The target was an unannotated protein from an Actinomycetes bacterium.

Target sequence: MELEGTATVEQLIARYAHAIDDRRFDDAGRLFATDARLVVGRHTFDGRDAIVATMLAAAASSEPGKHICTNIDAEVDGMHATVASDFVMIASNRTVSSAGRYLDQLICTNGRWQFQQRQIVVTIK

Starting minibinder sequence: MRSKEQEEQLEEIKKYAKKLSKKQLRTVLPGYAFQLAPIDVEKMSIEELQEMFLKMAEAAMEKQ

Co-folded model of the target and the binder:
Amino acid sequence: MELEGTATVEQLIARYAHAIDDRRFDDAGRLFATDARLVVGRHTFDGRDAIVATMLAAAASSEPGKHICTNIDAEVDGMHATVASDFVMIASNRTVSSAGRYLDQLICTNGRWQFQQRQIVVTIK
Amino acid sequence: MRSKEQEEQLEEIKKYAKKLSKKQLRTVLPGYAFQLAPIDVEKMSIEELQEMFLKMAEAAMEKQ
């Protein structure tokens, strides 16, 4: 219900974007299952701690900005869901720095949705 | 000169460098090794990998 409450798929997507933009990477990591996987291009990061570490590394080398997530197409099947959504990254100079798609596999445990896998597909750079 | 936010991020990076396995560190470092020079991450000890992760993050912050 509080900060850890991700009762809906849309809440999970929003909390991820806010956490990344605010550079609250421990909070972003908690949105992933402990054994989750992040896929970016050809790179795969296994486990919550590796996922947080790669977020920290990306933040050290990137301009801060804002992720706008939309076009959320979710299919829920019991305690599992698949989601395709779009993102646009607005850089601090108000330009679009990237855009693409998230392809997510979600799991619900004790009423809380988490990422079991997130694939980030950048289509515009 | 690093900001307070950047110093806090470096402390988190140090924390996570200590938590990661050797295999995980090899997956997290891919872009940094290319930027500095070809480095054979498979030959590096876990301590060398941890130090490189931290140094690459520091270098990236200085470029911003």

All structures and outcomes described here were computed predictions, and none was measured experimentally.

The first design made the swap T27→F in helix 2 of the starting binder, which served as the initial reference. T27 had rested against the target's F45. The interface after the swap was plausibly less stable, and the reference was kept. No reliable binding mode emerged, suggesting that the space beside F45 suited a small side chain better than a second ring.

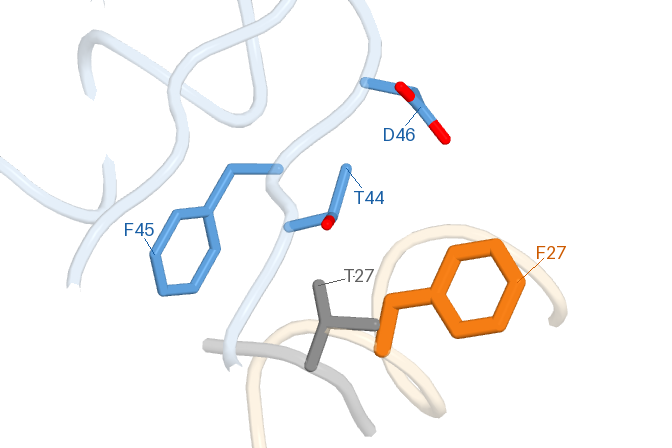
The swap T27→F near target T44, F45 and D46, with the old side chain in gray, the new one in orange and target residues in blue. In every panel, a dashed line is a polar contact in that particular model; a bond that most other predictions lack is treated as absent in the text.

The next design combined E12→D and Y32→H. Binder E12 had touched target L56 while lying near the like-charged target D26, and binder Y32 had both contacted target A57 and hydrogen-bonded to its backbone. For predicted binding, the pair was highly beneficial, and it became the reference. D12 retained L56 without the close approach to D26, and H32 stayed against A57 without the hydrogen bond. Reduced repulsion or a better-fitting ring may have helped, but the swaps were not tested separately.

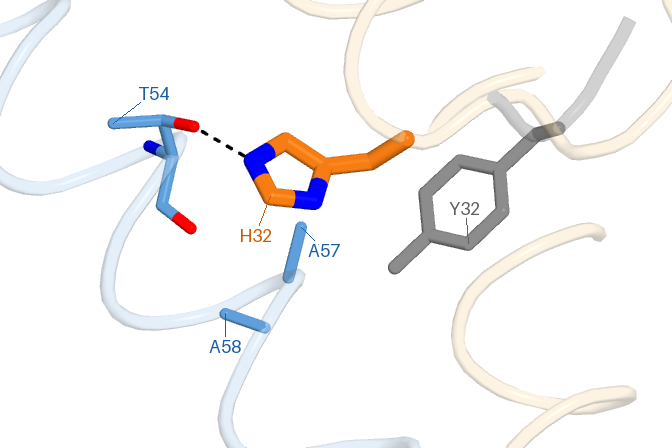
Y32→H near target T54, A57 and A58, with the old binder overlaid on the new pose.

Q9→V and Q24→M were then applied together. Binder Q9 had only grazed target R23, F25, L56 and A59, whereas binder Q24 had hydrogen-bonded to the backbone of target D46 and lain against target A50. The pair tended to worsen modelled binding severely and was dropped. The binder could not be placed with confidence. Methionine lacks the amide that bonded to D46, a possible cause, although the valine could also have contributed.

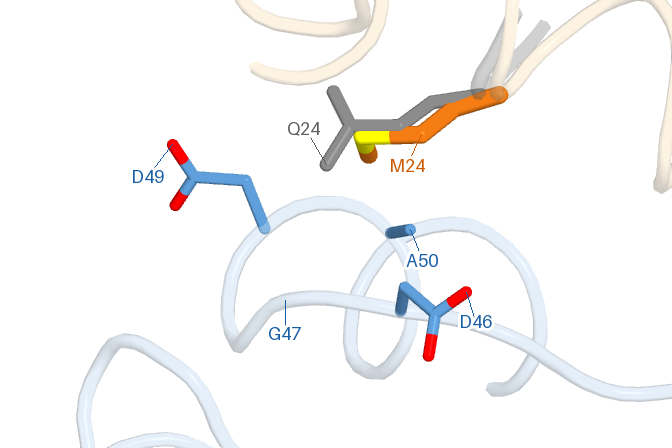
Q24→M near target D46, G47, D49 and A50, with the variant overlaid on the earlier pose.

The swap M61→E altered a residue in binder helix 3 that had packed against target A60. Incorporating it was predicted to reduce affinity sharply, so the reference stood. The complex had no dependable pose. A carboxylate pressed against an alanine methyl group would probably lose water without gaining a polar partner.

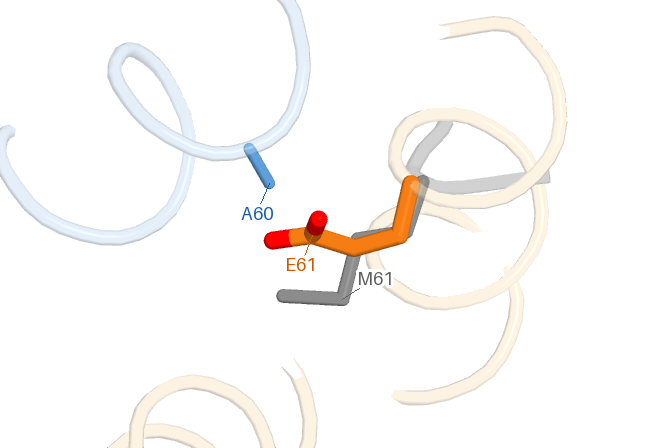
M61→E beside target A60.

Two changes were next made to the binder, H32→L and A60→Y. H32 had contacted target A57, and the binder's A60 had sat against the target's A60 and S61. The predicted outcome was a steep decline in binding, and neither was retained. The position of the binder became uncertain. Removing a polar ring and placing a bulky one in a close helix contact were both plausible liabilities.

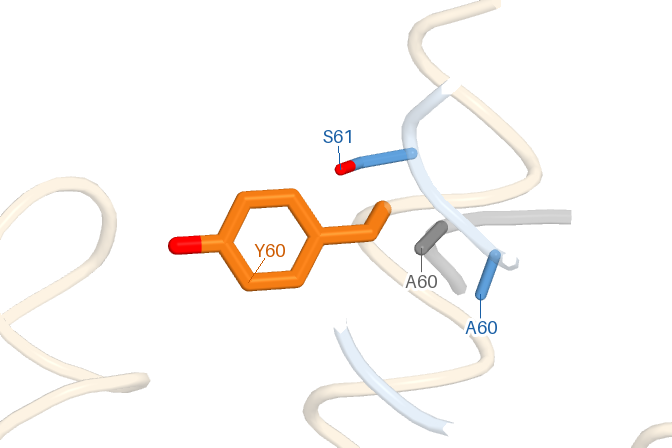
Binder A60→Y near target A60 and S61.

In binder helix 1, K15→R replaced a lysine that had formed a salt bridge with target D26. The resulting interface was plausibly more stable, and this design became the reference. R15 preserved the bridge, while binder L20 gained a contact with target A53 and binder V28 lost one with target F45. Arginine's broad guanidinium group can offer a carboxylate several hydrogen bonds, which may explain the gain.

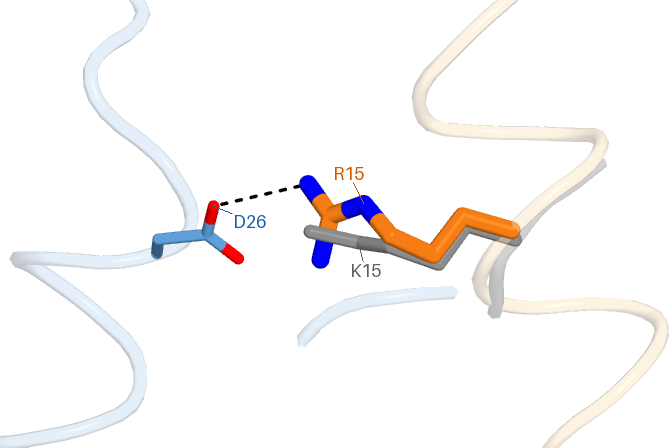
K15→R beside target D26.

The following design carried I13→N, at a binder position that had packed against target L56. For binding, the swap was predicted to be very harmful, and it was discarded. No convincing docked arrangement remained. A short, polar amide was probably a poor substitute for isoleucine against the nonpolar leucine.

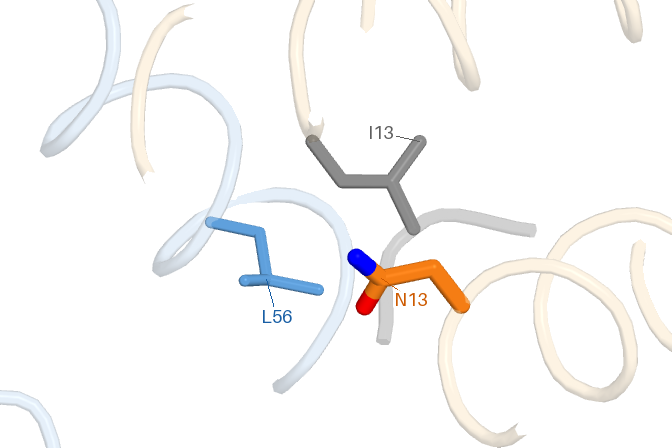
I13→N beside target L56.

V28→E was paired with F53→A. Binder V28 had touched target A50 and A53, and binder F53 had also rested on target A53. Together the swaps tended to weaken computed binding greatly, leaving the reference unchanged. The model did not settle on a pose. One swap brought charge to an alanine-rich surface and the other removed a large ring from it, so either could have undermined the hydrophobic packing.

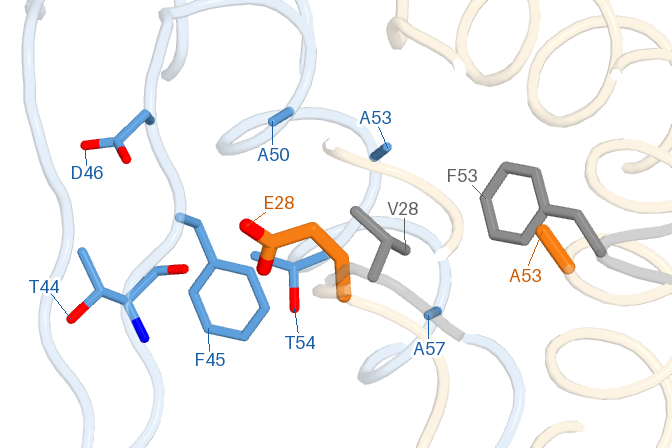
V28→E and F53→A near target F45, A50, A53, T54 and A57, with the variant overlaid on the earlier pose.

Another design joined F34→L with M61→I. Binder F34 had contacted target A57, while binder M61 had packed on target A60 and shared a backbone hydrogen bond with it. Incorporating both was expected to lower affinity substantially, and they were not kept. L34 made no consistent target contact, I61 still touched target A60, and binder V28 shifted from target A50 and A53 to F45. The loss of the ring or the branching of isoleucine may have changed how the helices sat.

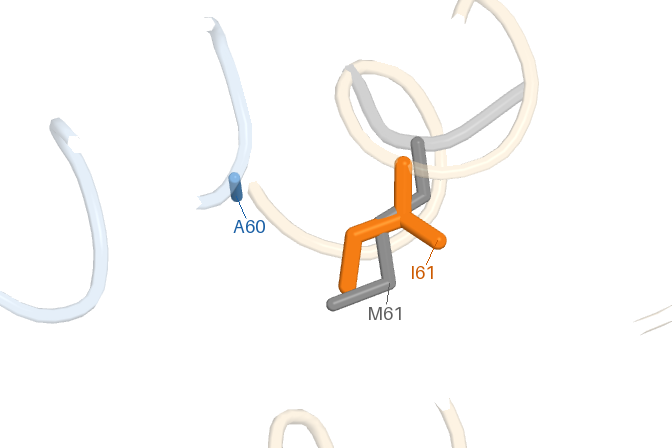
M61→I beside target A60.

The binder next received the reversion R15→K along with H32→F. R15 had formed the salt bridge to target D26, and in this reference H32 lay against target V40. Predicted binding declined markedly, and the reference was retained. K15 kept the bridge and F32 touched target A57, but binder A33 lost its contacts with target A57 and A58 and its backbone hydrogen bond to target S61. The drop exceeded the earlier gain from arginine, suggesting that phenylalanine shared the responsibility.

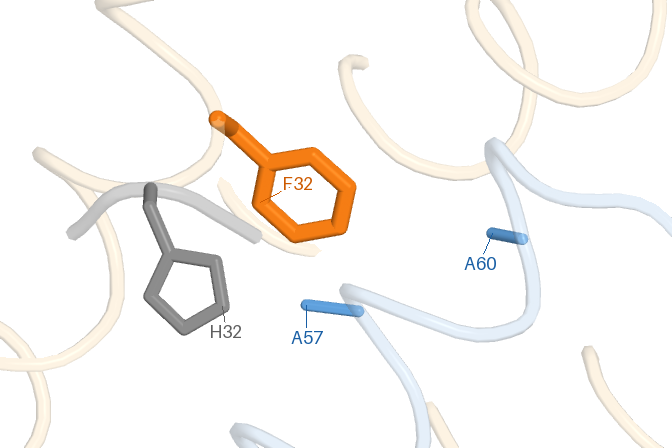
H32→F near target A57 and A60, with the old binder overlaid on the new pose.

A60→F was tested alone, replacing the binder alanine that faced target A60 and S61. The interface afterwards was plausibly far less stable, and the swap was rejected. F60 reached the same two residues, but binder V28, H32 and A33 lost contacts with target A53, V40 and A57, respectively. The ring may have acted as a wedge that displaced helix 2, which would also fit the earlier result for the design containing Y60.

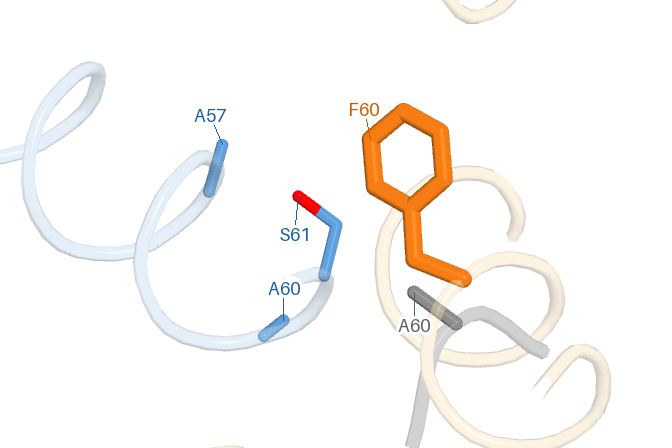
Binder A60→F near target A57, A60 and S61.

H32→M was also examined singly, removing the binder histidine that touched target V40. For modelled binding, it was strongly detrimental and was not adopted. M32 contacted target A57, and binder A33 again lost its interactions with target A57, A58 and S61. Designs with leucine, phenylalanine or methionine here had all fared poorly, and histidine had displaced tyrosine, so the site appeared to favor a compact, polar ring.

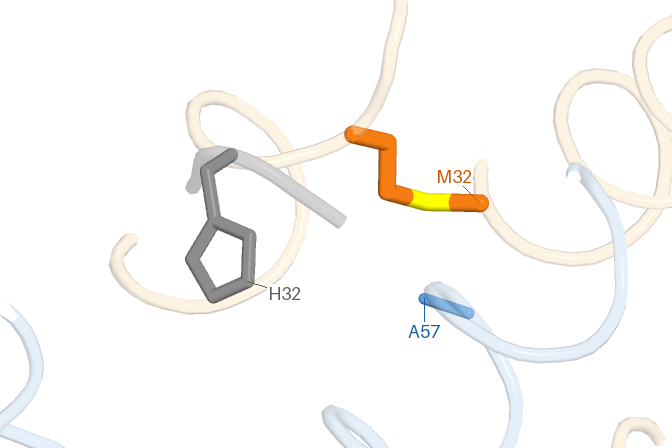
H32→M beside target A57, with the old binder overlaid on the new pose.

Q9→I and P30→K were introduced together. Binder Q9 lay at the fringe of target R23, F25, L56 and A59, and binder P30 scarcely reached target H43. The combination tended to improve predicted binding and became the reference. I9 packed against target A59, while K30 remained peripheral. Binder E5 gained a contact with target R23, and binder T27 and V28 with target F45, although binder K19 lost its salt bridge to target D49. Added nonpolar contact or removal of a proline from helix 2 could have helped. Since V9 had appeared in a much weaker design, hydrophobicity at position 9 was no guarantee.

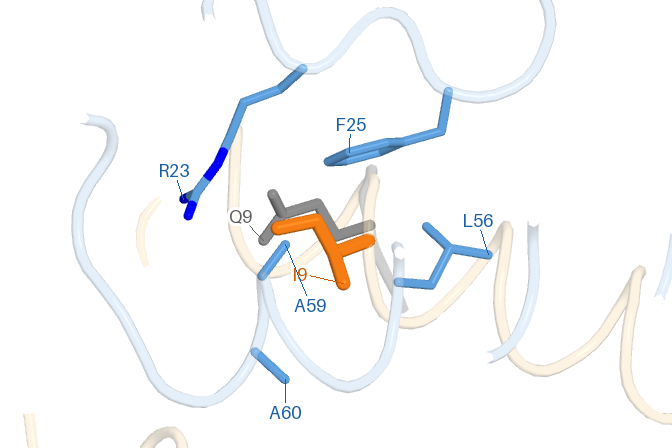
Q9→I near target R23, F25, L56, A59 and A60.

M1→S and P38→E changed two binder loop residues, neither of which had maintained contact with the target. Incorporating them was not expected to alter affinity appreciably, and the reference stayed in place. The new side chains were likewise away from the interface, which probably explained the tolerance, although binder F53 lost its contact with target A57.

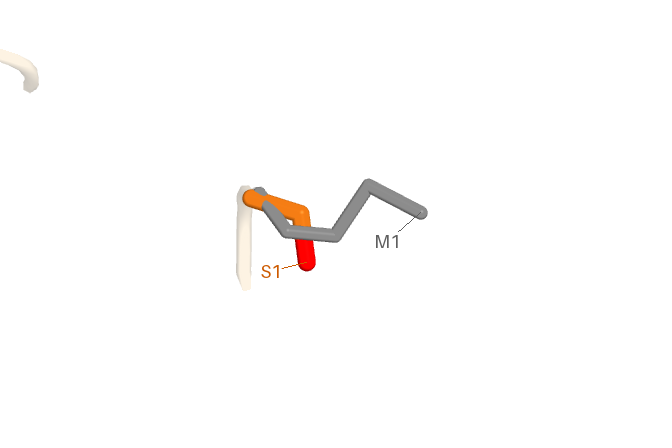
M1→S, with no target residue close enough to be drawn.

Two binder side chains were shortened by V28→A and A57→G. V28 had packed on target F45 and A53, and the binder's A57 had only brushed target A60. The computed outcome was a decline in binding, so neither was carried forward. A28 hardly reached F45, G57 stayed marginal, and binder H32 lost a hydrogen bond to target T54. Reduced packing at position 28 or a less stable helix 3 with glycine could account for the result.

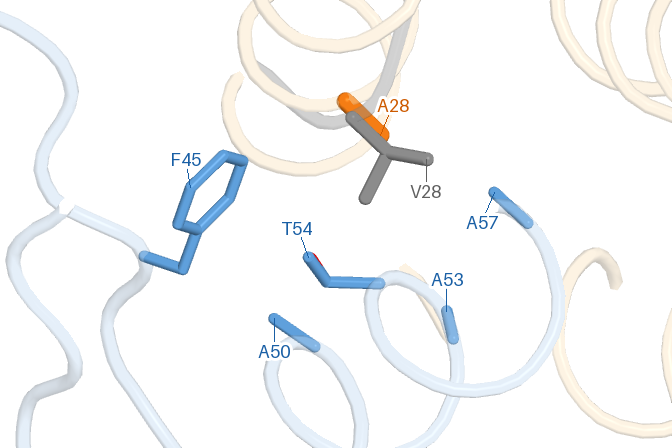
V28→A near target F45, A50, A53, T54 and A57.

The swap I13→Q again replaced the binder isoleucine facing target L56. The interface was plausibly much less stable, and isoleucine was kept. Q13 still touched L56, but binder D12 moved close to the like-charged target D26, and binder F53 lost target A57. With both amides disfavored, the position seemed to need nonpolar character, as reaching L56 was not sufficient.

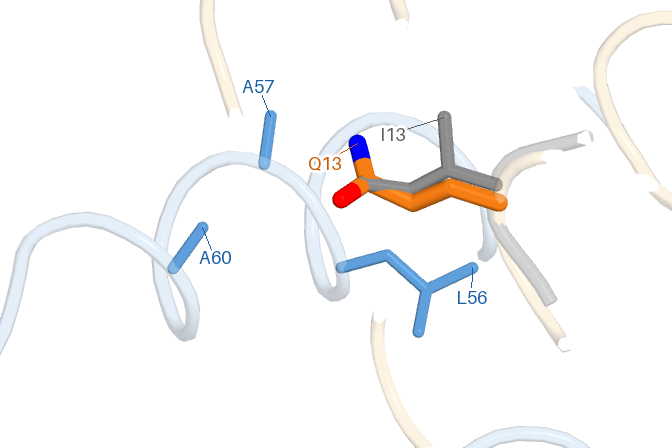
I13→Q near target L56, A57 and A60.

A57→V enlarged the binder alanine that lay just at the edge of target A60. For predicted binding, this was harmful, and the reference was unchanged. V57 contacted the target's A57 and binder I9 gained target A60, but binder V28 lost target A53. Valine may have crowded the neighboring packing. It also favors helices less than alanine does, as does the glycine tried earlier.

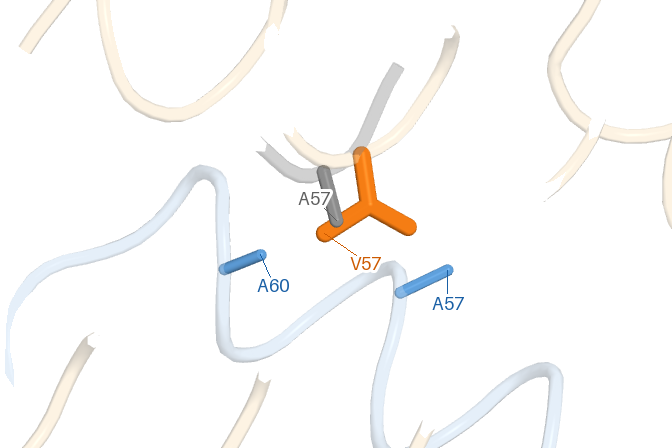
Binder A57→V near target A57 and A60.

The best design overall was the one that introduced Q9→I and P30→K, and it also carried E12→D, K15→R and Y32→H. It had a confidently modelled interface and was predicted to bind far better than the starting binder.

Final sequence: MRSKEQEEILEDIKRYAKKLSKKQLRTVLKGHAFQLAPIDVEKMSIEELQEMFLKMAEAAMEKQ

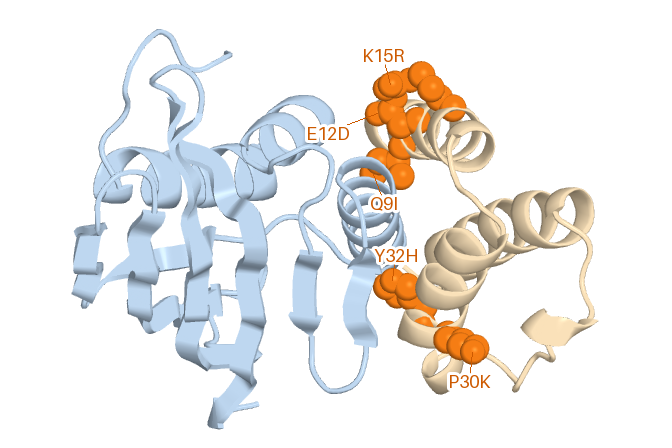
The final complex, with the target in pale blue, the binder in pale orange and side chains differing from the start as orange spheres.

Overall, the predictions favored close nonpolar packing along the target's alanine-rich helix from D49 to S61. On the binder, this meant isoleucine at 13 against target L56, valine at 28 against target F45 and A53, and phenylalanine at 53 over target A53 and A57. Binder I9 and M61 covered target A59 and A60, respectively. The evidence for positions 9, 28 and 53 came only from paired swaps. Binder Y16, which was never varied, spanned target D26, D49, V52 and L56.

Polar groups were favored where they had specific partners. Arginine at binder position 15 paired with target D26, and histidine at 32 hydrogen-bonded to target T54 while touching A57 and A58. The final model also had binder E5 bridging to target R23, and binder Q24 and Q64 bonding to the backbone of target D46 and A60, respectively.

The predictions preferred small residues at binder positions 27, 57 and 60, namely threonine and two alanines. They argued against aromatic rings at 27 or 60, valine at 57, amides at 13, a negative charge at 61 and purely hydrophobic replacements for H32.